# Reading a binder interface: a YCII-related domain protein and a helical minibinder

## The site and the starting design

One tryptophan gives this binding site much of its character. It sits among oily residues, while acidic side chains lie around it, so a binder here has both greasy surface to cover and negative charge to answer. The target is a YCII-related domain protein from Actinomycetes, and the sequence shown may be only one domain of it.

Target sequence: MKYLLIMHMDPALWESLAAERQQEVFDGHDTFQEVIRESGEMVVTKALDFPVNTVTVKVRNGAVETAQGPYVPHESFLCGYYVVDVPSKERAVELAALIPDAKLTAVEVREVIHEAGAVV

The binder is a 69-residue minibinder whose second and third helices face the target.

Starting design: SPPASPEEIARARAELEEALRELEARKGSVSPMNAFYIRMSLAGLERNGLTPEKAEAVAEPMRRQLERQ

Predicted starting complex, target first:
Amino acid sequence: MKYLLIMHMDPALWESLAAERQQEVFDGHDTFQEVIRESGEMVVTKALDFPVNTVTVKVRNGAVETAQGPYVPHESFLCGYYVVDVPSKERAVELAALIPDAKLTAVEVREVIHEAGAVV
Amino acid sequence: SPPASPEEIARARAELEEALRELEARKGSVSPMNAFYIRMSLAGLERNGLTPEKAEAVAEPMRRQLERQ
């Protein structure tokens, strides 16, 4: 079963952290990746650009409309994710709790219920 | 204490820019979330002003990422 483990961060919160706290986040991500690579549960991890660089696209009455910024703005925003392949939702929740962002904001655990595409 | 000199600020900026260039050249070997957080810290320095102390706080994580290869 595959799950997205979705990290969120508020720039104000991140900037308010002492350097030691930020270093714990860096070390925690390195450790977490090592854990899931060694267990064989890691599929992929990606980080995204800042929301200010997002272009939201709509099509209305056959016309393409674009707007700068995310569709649903929020003070904490999606920063990146891990995809893990695990035996259960309980295991996905256990892994999410190891991600340092869970102590600061939250990590969302969302099942990949269907997948298709050109990549394996 | 006295404010950082223009020369100290310029040196700190140059060191951060060099570290960022090295980090970005190694994107495939650096944790995506750690690279993201380093970029977030840099954006904050641009908004809030650069000091040698703040520059070092961002540069140290970059150096650690580069050393983990």

The tryptophan is the target's W14. Around it lie the target's M9, P11, V25, F26, F50 and F77, with acids at E15, D27, D30, D49 and D101. The structures and binding outcomes below all come from computation; none has been measured at the bench. Each variant is compared with the parent, the best design so far.

## The first turns of helix 2

The first variant carries M33→L, N34→H and S41→Y, all on the binder's helix 2. Together they likely disfavor complex formation, and the predicted loss is large. In the parent, M33 sits against the target's M7, H29, C79 and G80, N34 hydrogen-bonds to D30 and to the backbone of F26, and S41 hydrogen-bonds to W14. The variant's placement on the target is too uncertain to read new contacts from, so the contacts cannot say which mutation does the harm. The starting design remains the parent.

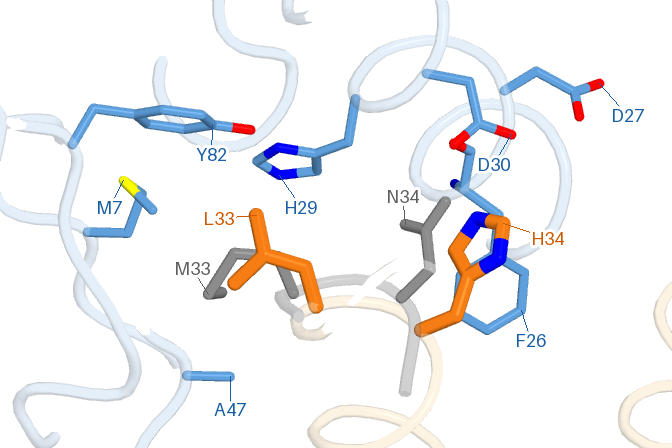
M33→L and N34→H near the target's M7, F26, H29, D30 and A47, with the old side chains gray, the new ones orange and the target's residues blue. Each close-up shows one of several predicted models, with close polar atoms joined by dashes; the text counts only contacts that most of the models share.

The next variant combines N34→F on helix 2 with L50→M in the loop that follows it. The thing to know about this pair is that it is predicted to strengthen the interaction with the target. N34 gives up its hydrogen bonds to the target's D30 and F26 backbone, yet F34 still lies against F26. Neither L50 nor M50 has a steady target contact. The gain may come from the larger hydrophobic surface that phenylalanine offers F26, though the pair is not separated. Both mutations carry forward into a new parent.

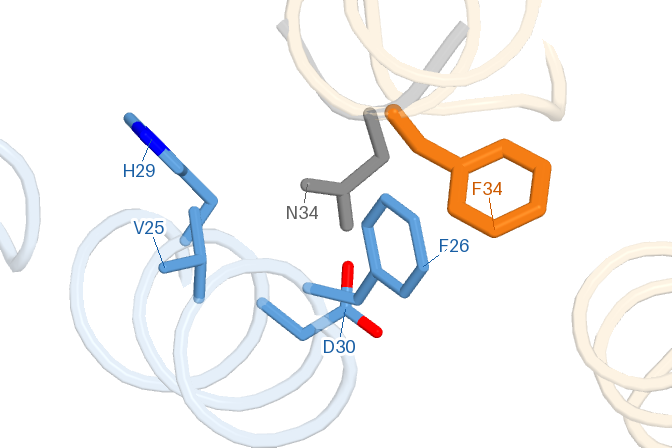
N34→F beside the target's V25, F26, H29 and D30.

## Y37 and the face of helix 3

Y37→F, in the middle of helix 2, now comes with Q65→K on helix 3. The predicted effect on binding is strongly unfavorable. F37 keeps the tyrosine's contacts with the target's M9, W14, V25 and F26 but loses the hydrogen bond to D101. K65 forms a salt bridge with D30, which Q65 only grazes, while R68 loses its own salt bridge with D27. These changes pull in both directions and do not explain so large a drop. The parent is unchanged.

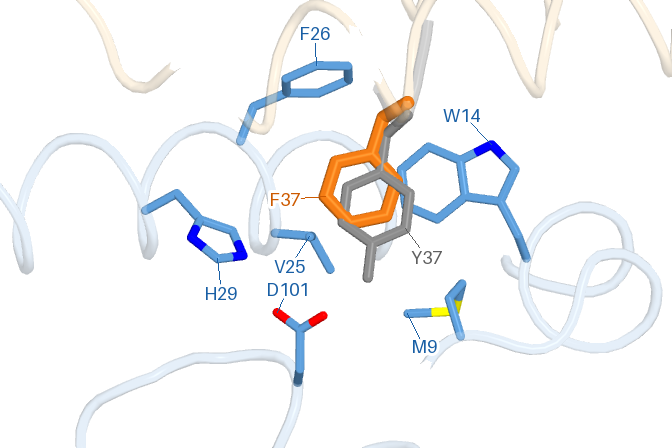
Y37→F among the target's M9, W14, V25, F26 and D101.

Another variant brings M40→L on helix 2 together with P61→H and E67→R on helix 3. Checked in silico, it looks like a binder upgrade. L40 keeps the target's P11, W14 and F50 but no longer reaches M9 or F77. P61 touches only F26, whereas H61 also meets Q23, hydrogen-bonding to its backbone, and forms a hydrogen bond with D27. R67, like E67, has no steady target contact. The new polar contacts of H61 are a plausible source of the gain, but the three mutations arrive together. All three are kept, and this variant becomes the parent.

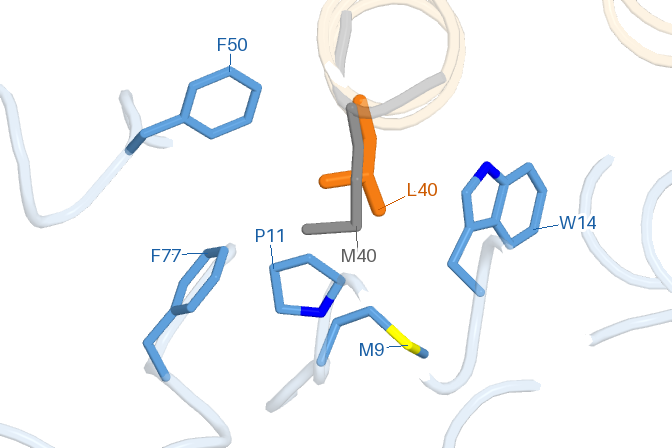
M40→L near the target's M9, P11, W14, F50 and F77.

V30→L, in the loop before helix 2, is next paired with H61→I on helix 3. This variant's predicted binding is much weaker than that of the parent. V30 merely brushes the target's Q33, and L30 has no steady contact at all. I61 still lies against F26 but loses the hydrogen bonds to D27 and to the backbone of Q23. Isoleucine's side chain cannot hydrogen-bond, which probably hurts beside an acid, though V30→L may share the blame. The parent stays in place.

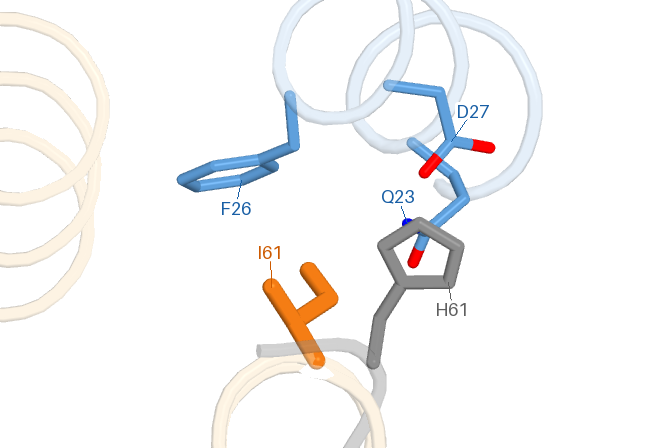
H61→I beside the target's Q23, F26 and D27.

Two changes are made to the parent: S5→T, in a loop away from the target, and Y37→F again. The predicted outcome for binding is essentially no change. Neither S5 nor T5 has a steady target contact. F37 again keeps M9, W14, V25 and F26 and again gives up the hydrogen bond to D101. In this background, then, the aromatic ring seems to matter more than the hydroxyl, and losing the D101 bond is not enough to explain the earlier drop. With nothing gained, the parent is retained.

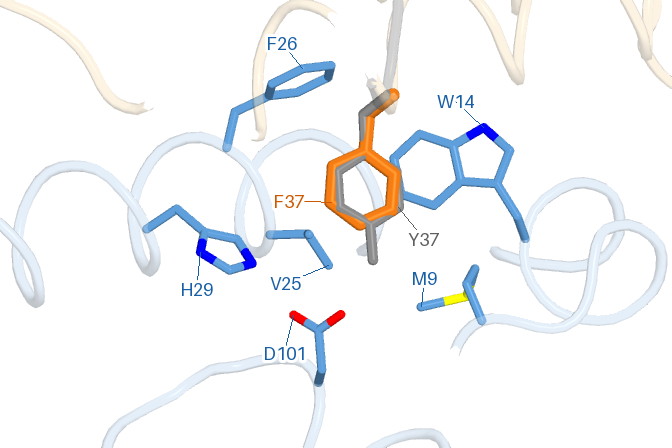
Y37→F, made alongside S5→T, among the target's M9, W14, V25, F26 and D101.

Y37→F also appears with M50→H, in the loop after helix 2. This combination likely disfavors complex formation, by a large predicted margin. F37 behaves as before. H50 rests against the target's E15 just as M50 does, while H61 loses its hydrogen bond to the backbone of Q23. Because Y37→F is nearly neutral in the preceding variant, suspicion falls on M50→H, but the contacts do not show why it should cost so much. The parent does not change.

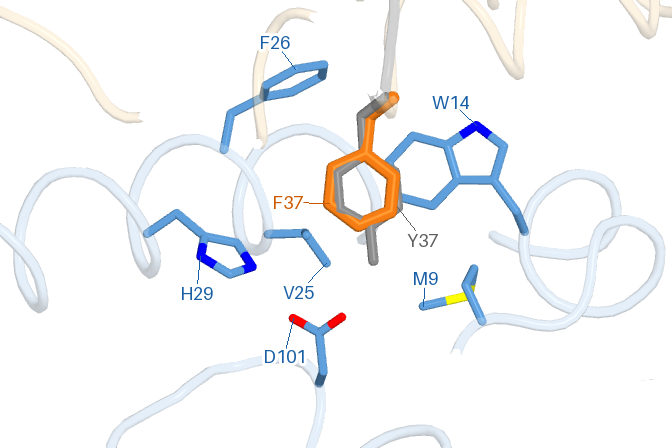
Y37→F, made alongside M50→H, among the target's M9, W14, V25, F26 and D101.

A35→V on helix 2 and Q65→K on helix 3 form the next pair. The thing to know about them is that they are predicted to strengthen the interaction with the target. Neither A35 nor V35 has a steady target contact. Q65 hydrogen-bonds to the target's D27, whereas K65 forms salt bridges with both D27 and D30 and also lies against F26. A positive charge facing two acids is the likely reason, although Q65→K does poorly earlier, alongside Y37→F in an older parent. Both mutations are carried into a new parent.

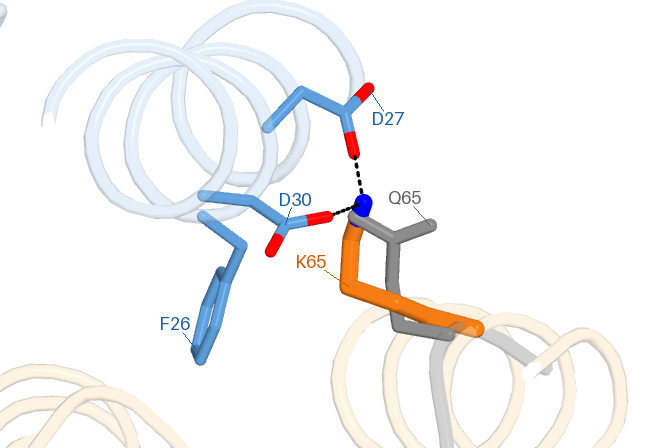
Q65→K beside the target's F26, D27 and D30.

## The R39 and L40 edge

R39→D and L40→Y change neighboring positions on helix 2. Their predicted effect on binding is strongly unfavorable. R39 holds a salt bridge with the target's D49; D39 has none and only skims F50. Y40 keeps P11, W14 and F50 and adds M9, so contact is not lost there. The probable problem is charge, since the mutation puts an acid where a base had been answering D49, but the tyrosine's part is not isolated. The parent is kept.

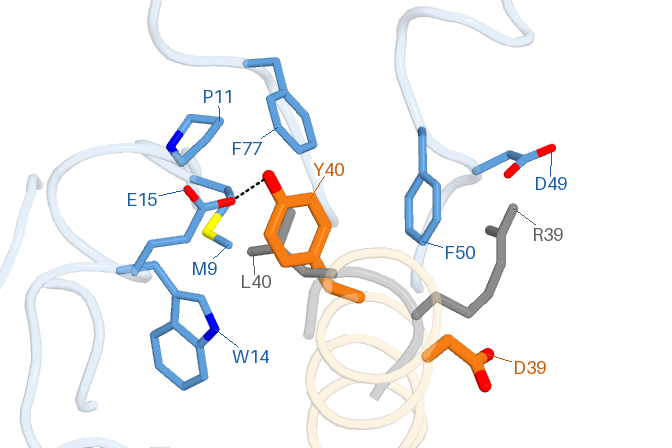
R39→D and L40→Y near the target's M9, P11, W14, D49 and F50.

## The strand contact at P32

P32→Y, at the start of helix 2, is combined with A57→H on helix 3. Checked in silico, the variant looks like a large binder downgrade. P32 sits against the target's T45, K46 and A47, and Y32 has no steady contact with any of them. H57 settles against A19, which A57 only just meets. Nearby, M33 loses M7 and A47. Tyrosine is much bulkier than proline and may not fit the same space, though A57→H could contribute. The parent stands.

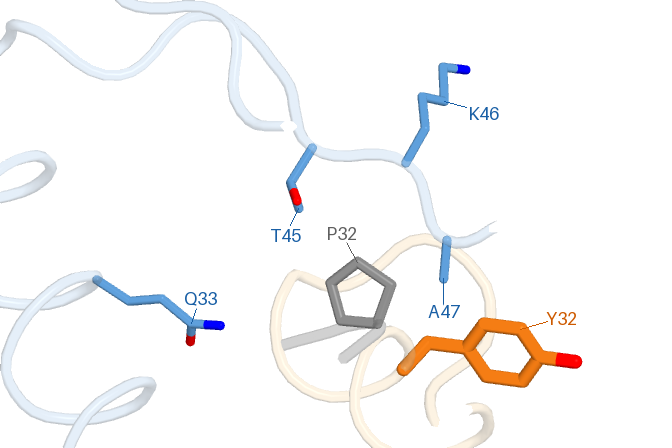
P32→Y near the target's Q33, T45, K46 and A47.

## Return to Y37 and R39

The next variant pairs Y37→N with R39→K on helix 2. Its predicted binding is far weaker than the parent's. N37 keeps contact with the target's W14 and F26 but loses M9, V25 and the hydrogen bond to D101. K39 keeps the positive charge yet makes no salt bridge with D49. Asparagine is smaller and more polar than tyrosine, so it probably covers the oily patch poorly; the share due to R39→K is unknown. Neither mutation is kept.

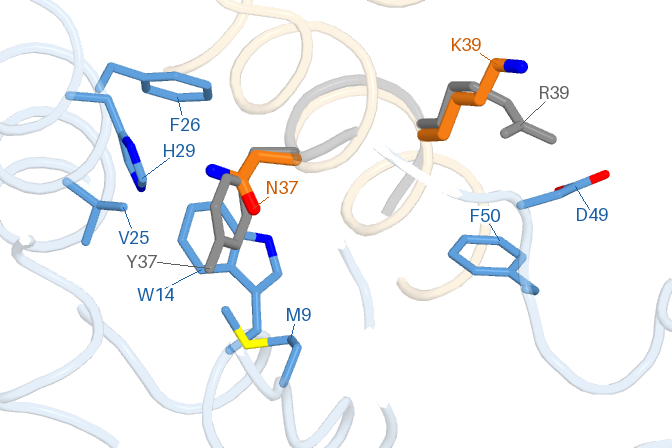
Y37→N and R39→K near the target's M9, W14, V25, F26 and D49.

## The lysines of helix 3

I38→M on helix 2 now joins K54→A on helix 3. The predicted outcome for binding is a steep decline. M38 still touches the target's F26, as I38 does. K54 hydrogen-bonds to the backbone of E15 and L17 and lies against A19 and Q22, and A54 keeps none of this. Alanine's short, nonpolar side chain cannot replace those contacts, which is the likelier reason, though I38→M is not ruled out. The parent remains.

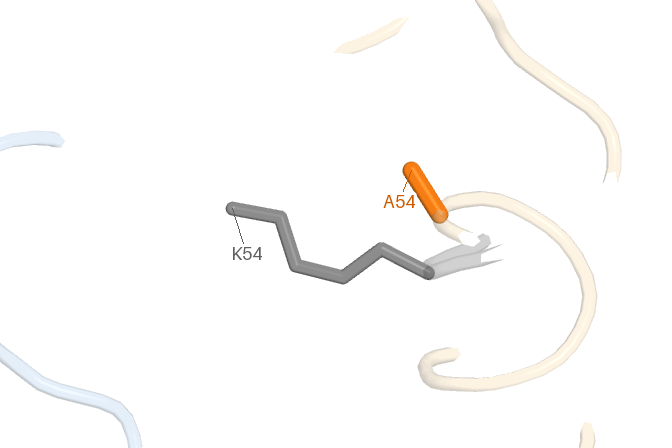
K54→A, with the old binder laid onto the new pose; no target residue is close enough to be drawn.

L40→F on helix 2 is tried with K65→D on helix 3. The pair likely disfavors complex formation, and the predicted loss is large. F40 touches the same target residues as L40: P11, W14 and F50. At position 65, the salt bridges with D27 and D30 disappear, and an acid now sits close to D27. Repulsion between like charges is the probable reason, with any effect of F40 left open. The parent is unchanged.

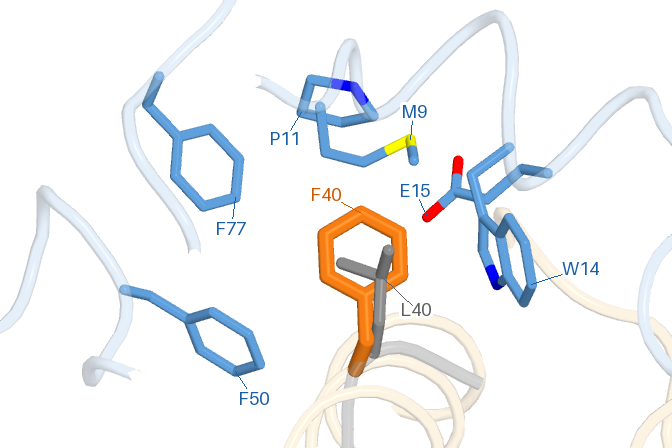
L40→F near the target's M9, P11, W14, F50 and F77.

## The core of helix 2 and its neighbors

Y37→N returns, this time with R39→E. The thing to know about this pair is that it is predicted to weaken the interaction with the target severely. The model cannot settle on a placement, so there are no new contacts to compare. The parent's Y37 contacts and its R39 salt bridge with D49 are both at stake, and an acid facing D49 is expected to be unwelcome. The parent holds its place.

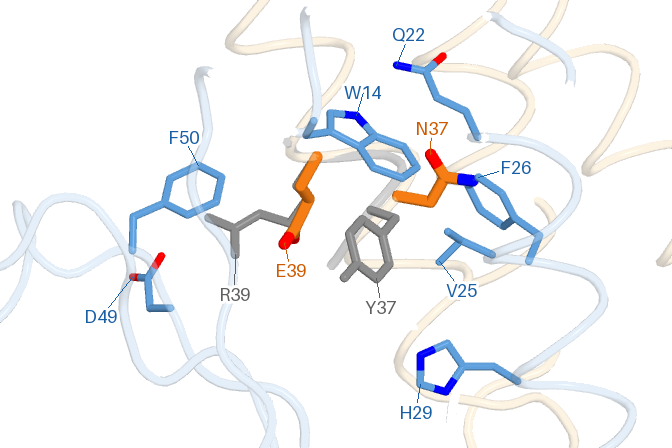
Y37→N and R39→E, with the variant laid onto the earlier design's pose, near the target's W14, V25, F26, D49 and F50.

L40→F is also tried with A57→L on helix 3. The predicted effect on binding is strongly unfavorable. F40 keeps the target's P11, W14 and F50 and adds M9, while L57 loses even A57's slight contact with A19 and Q23. Elsewhere, R39 loses its salt bridge with D49 and S41 its hydrogen bond to W14. The larger ring at position 40 may crowd its surroundings, but A57→L could equally be responsible. The parent stays.

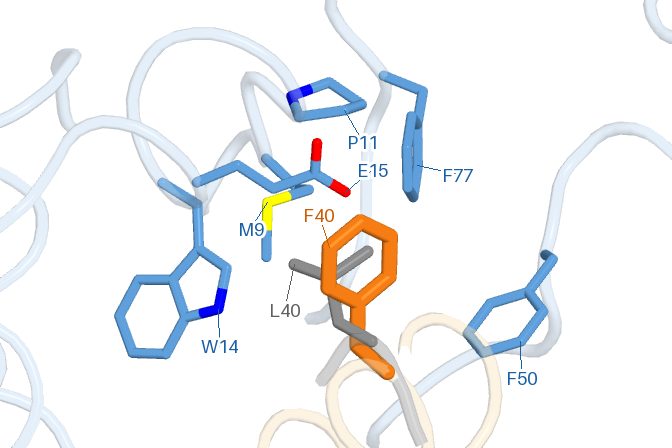
L40→F, made alongside A57→L, near the target's M9, P11, W14, F50 and F77.

In another variant, L40→F comes with G49→P in the loop after helix 2 and M62→D on helix 3. Checked in silico, it looks like a large binder downgrade. Its pose is too uncertain for new contacts to be read. In the parent, G49 hardly meets the target's E15, while M62 lies against F26. An acid is a poor substitute for methionine against a phenylalanine, so M62→D is a reasonable suspect, but not an isolated one. None of the three is kept.

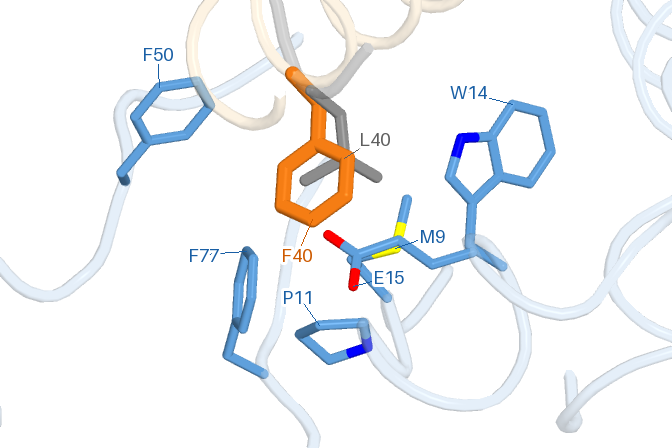
L40→F, made alongside G49→P and M62→D, near the target's M9, P11, W14, F50 and F77.

F34→S and Y37→M on helix 2 are combined with H61→I on helix 3. This variant's predicted binding is weaker than the parent's, a plain loss rather than a drastic one. S34 still touches the target's F26 but not D30. M37 keeps M9, W14, V25 and F26 without the hydrogen bond to D101, and I61 loses the one to D27. Less hydrophobic surface at position 34 and fewer polar contacts probably add up, though their shares cannot be divided. The parent is retained.

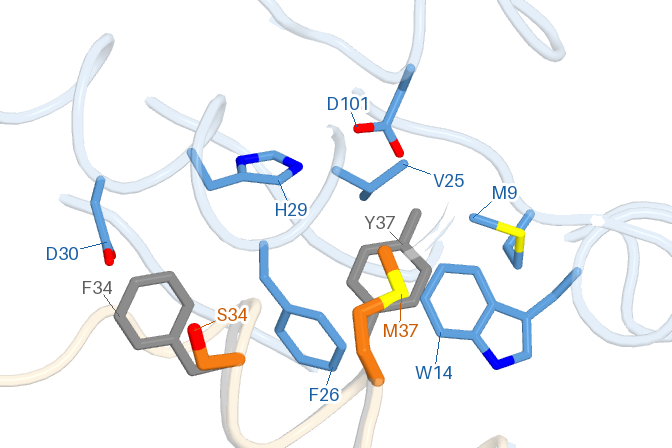
F34→S and Y37→M near the target's M9, W14, V25, F26 and D101.

M33→L returns with K54→F and K65→Y on helix 3. The predicted outcome for binding is a severe decline. The variant has no dependable placement on the target. In the parent, M33 lies against M7, H29 and A47, K54 hydrogen-bonds to the backbone of E15 and L17, and K65 bridges D27 and D30. Replacing both lysines removes two positive charges from an acidic neighborhood, a likely part of the trouble, while the role of M33→L stays unresolved. The parent is kept.

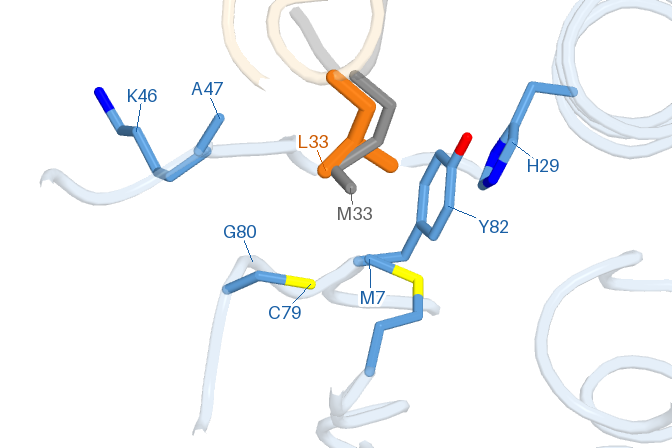
M33→L near the target's M7, H29, A47, C79 and Y82.

## The final design

The best design is therefore the parent that gained A35→V and Q65→K. Relative to the start it also carries N34→F, M40→L, L50→M, P61→H and E67→R. Its predicted binding is far better than the starting design's, and its interface is modelled with confidence.

Final design: SPPASPEEIARARAELEEALRELEARKGSVSPMFVFYIRLSLAGLERNGMTPEKAEAVAEHMRRKLRRQ

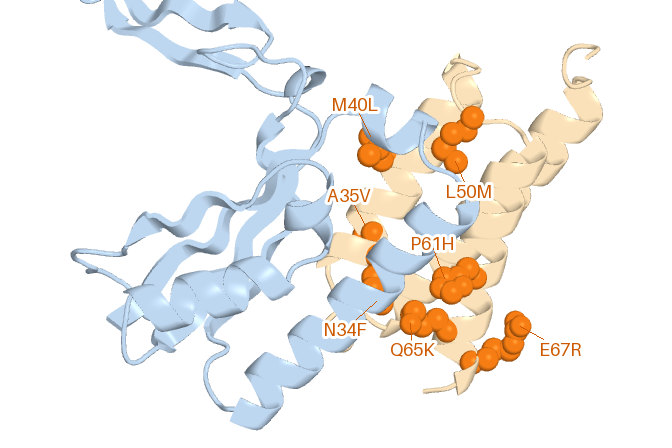
The whole final complex, with the target pale blue, the binder pale orange and the side chains that differ from the start shown as orange spheres.

## What this target wants from a binder

The predictions favor a greasy helix 2 set against the target's W14 and F26. Position 37 wants a large side chain that covers M9, W14, V25 and F26. Tyrosine is the safe choice; phenylalanine matches it in one variant but sits in two poor ones, and asparagine fares badly both times, each time with R39 also changed. Position 40 favors leucine, since every variant with an aromatic there is predicted to be worse, always with other mutations present. Phenylalanine suits position 34, beside F26. Proline at 32 and methionine at 33 are best left alone, although their replacements are never tested singly.

Around that core, the predictions favor positive charge and hydrogen bonding. Lysine at 65 answers D27 and D30, and aspartate or tyrosine there appears only in poor variants. Arginine at 39 answers D49; aspartate, glutamate and even lysine accompany large predicted losses. Lysine at 54 reaches the backbone of E15 and L17, and histidine at 61 offers D27 a hydrogen bond that isoleucine cannot.

What to avoid, above all, is an acid facing D27 or D49. Next come small or polar replacements at the oily center, and bulk at position 32. Most of these variants change several residues at once, so these lessons are well-founded suspicions, and single mutations would be the way to test them.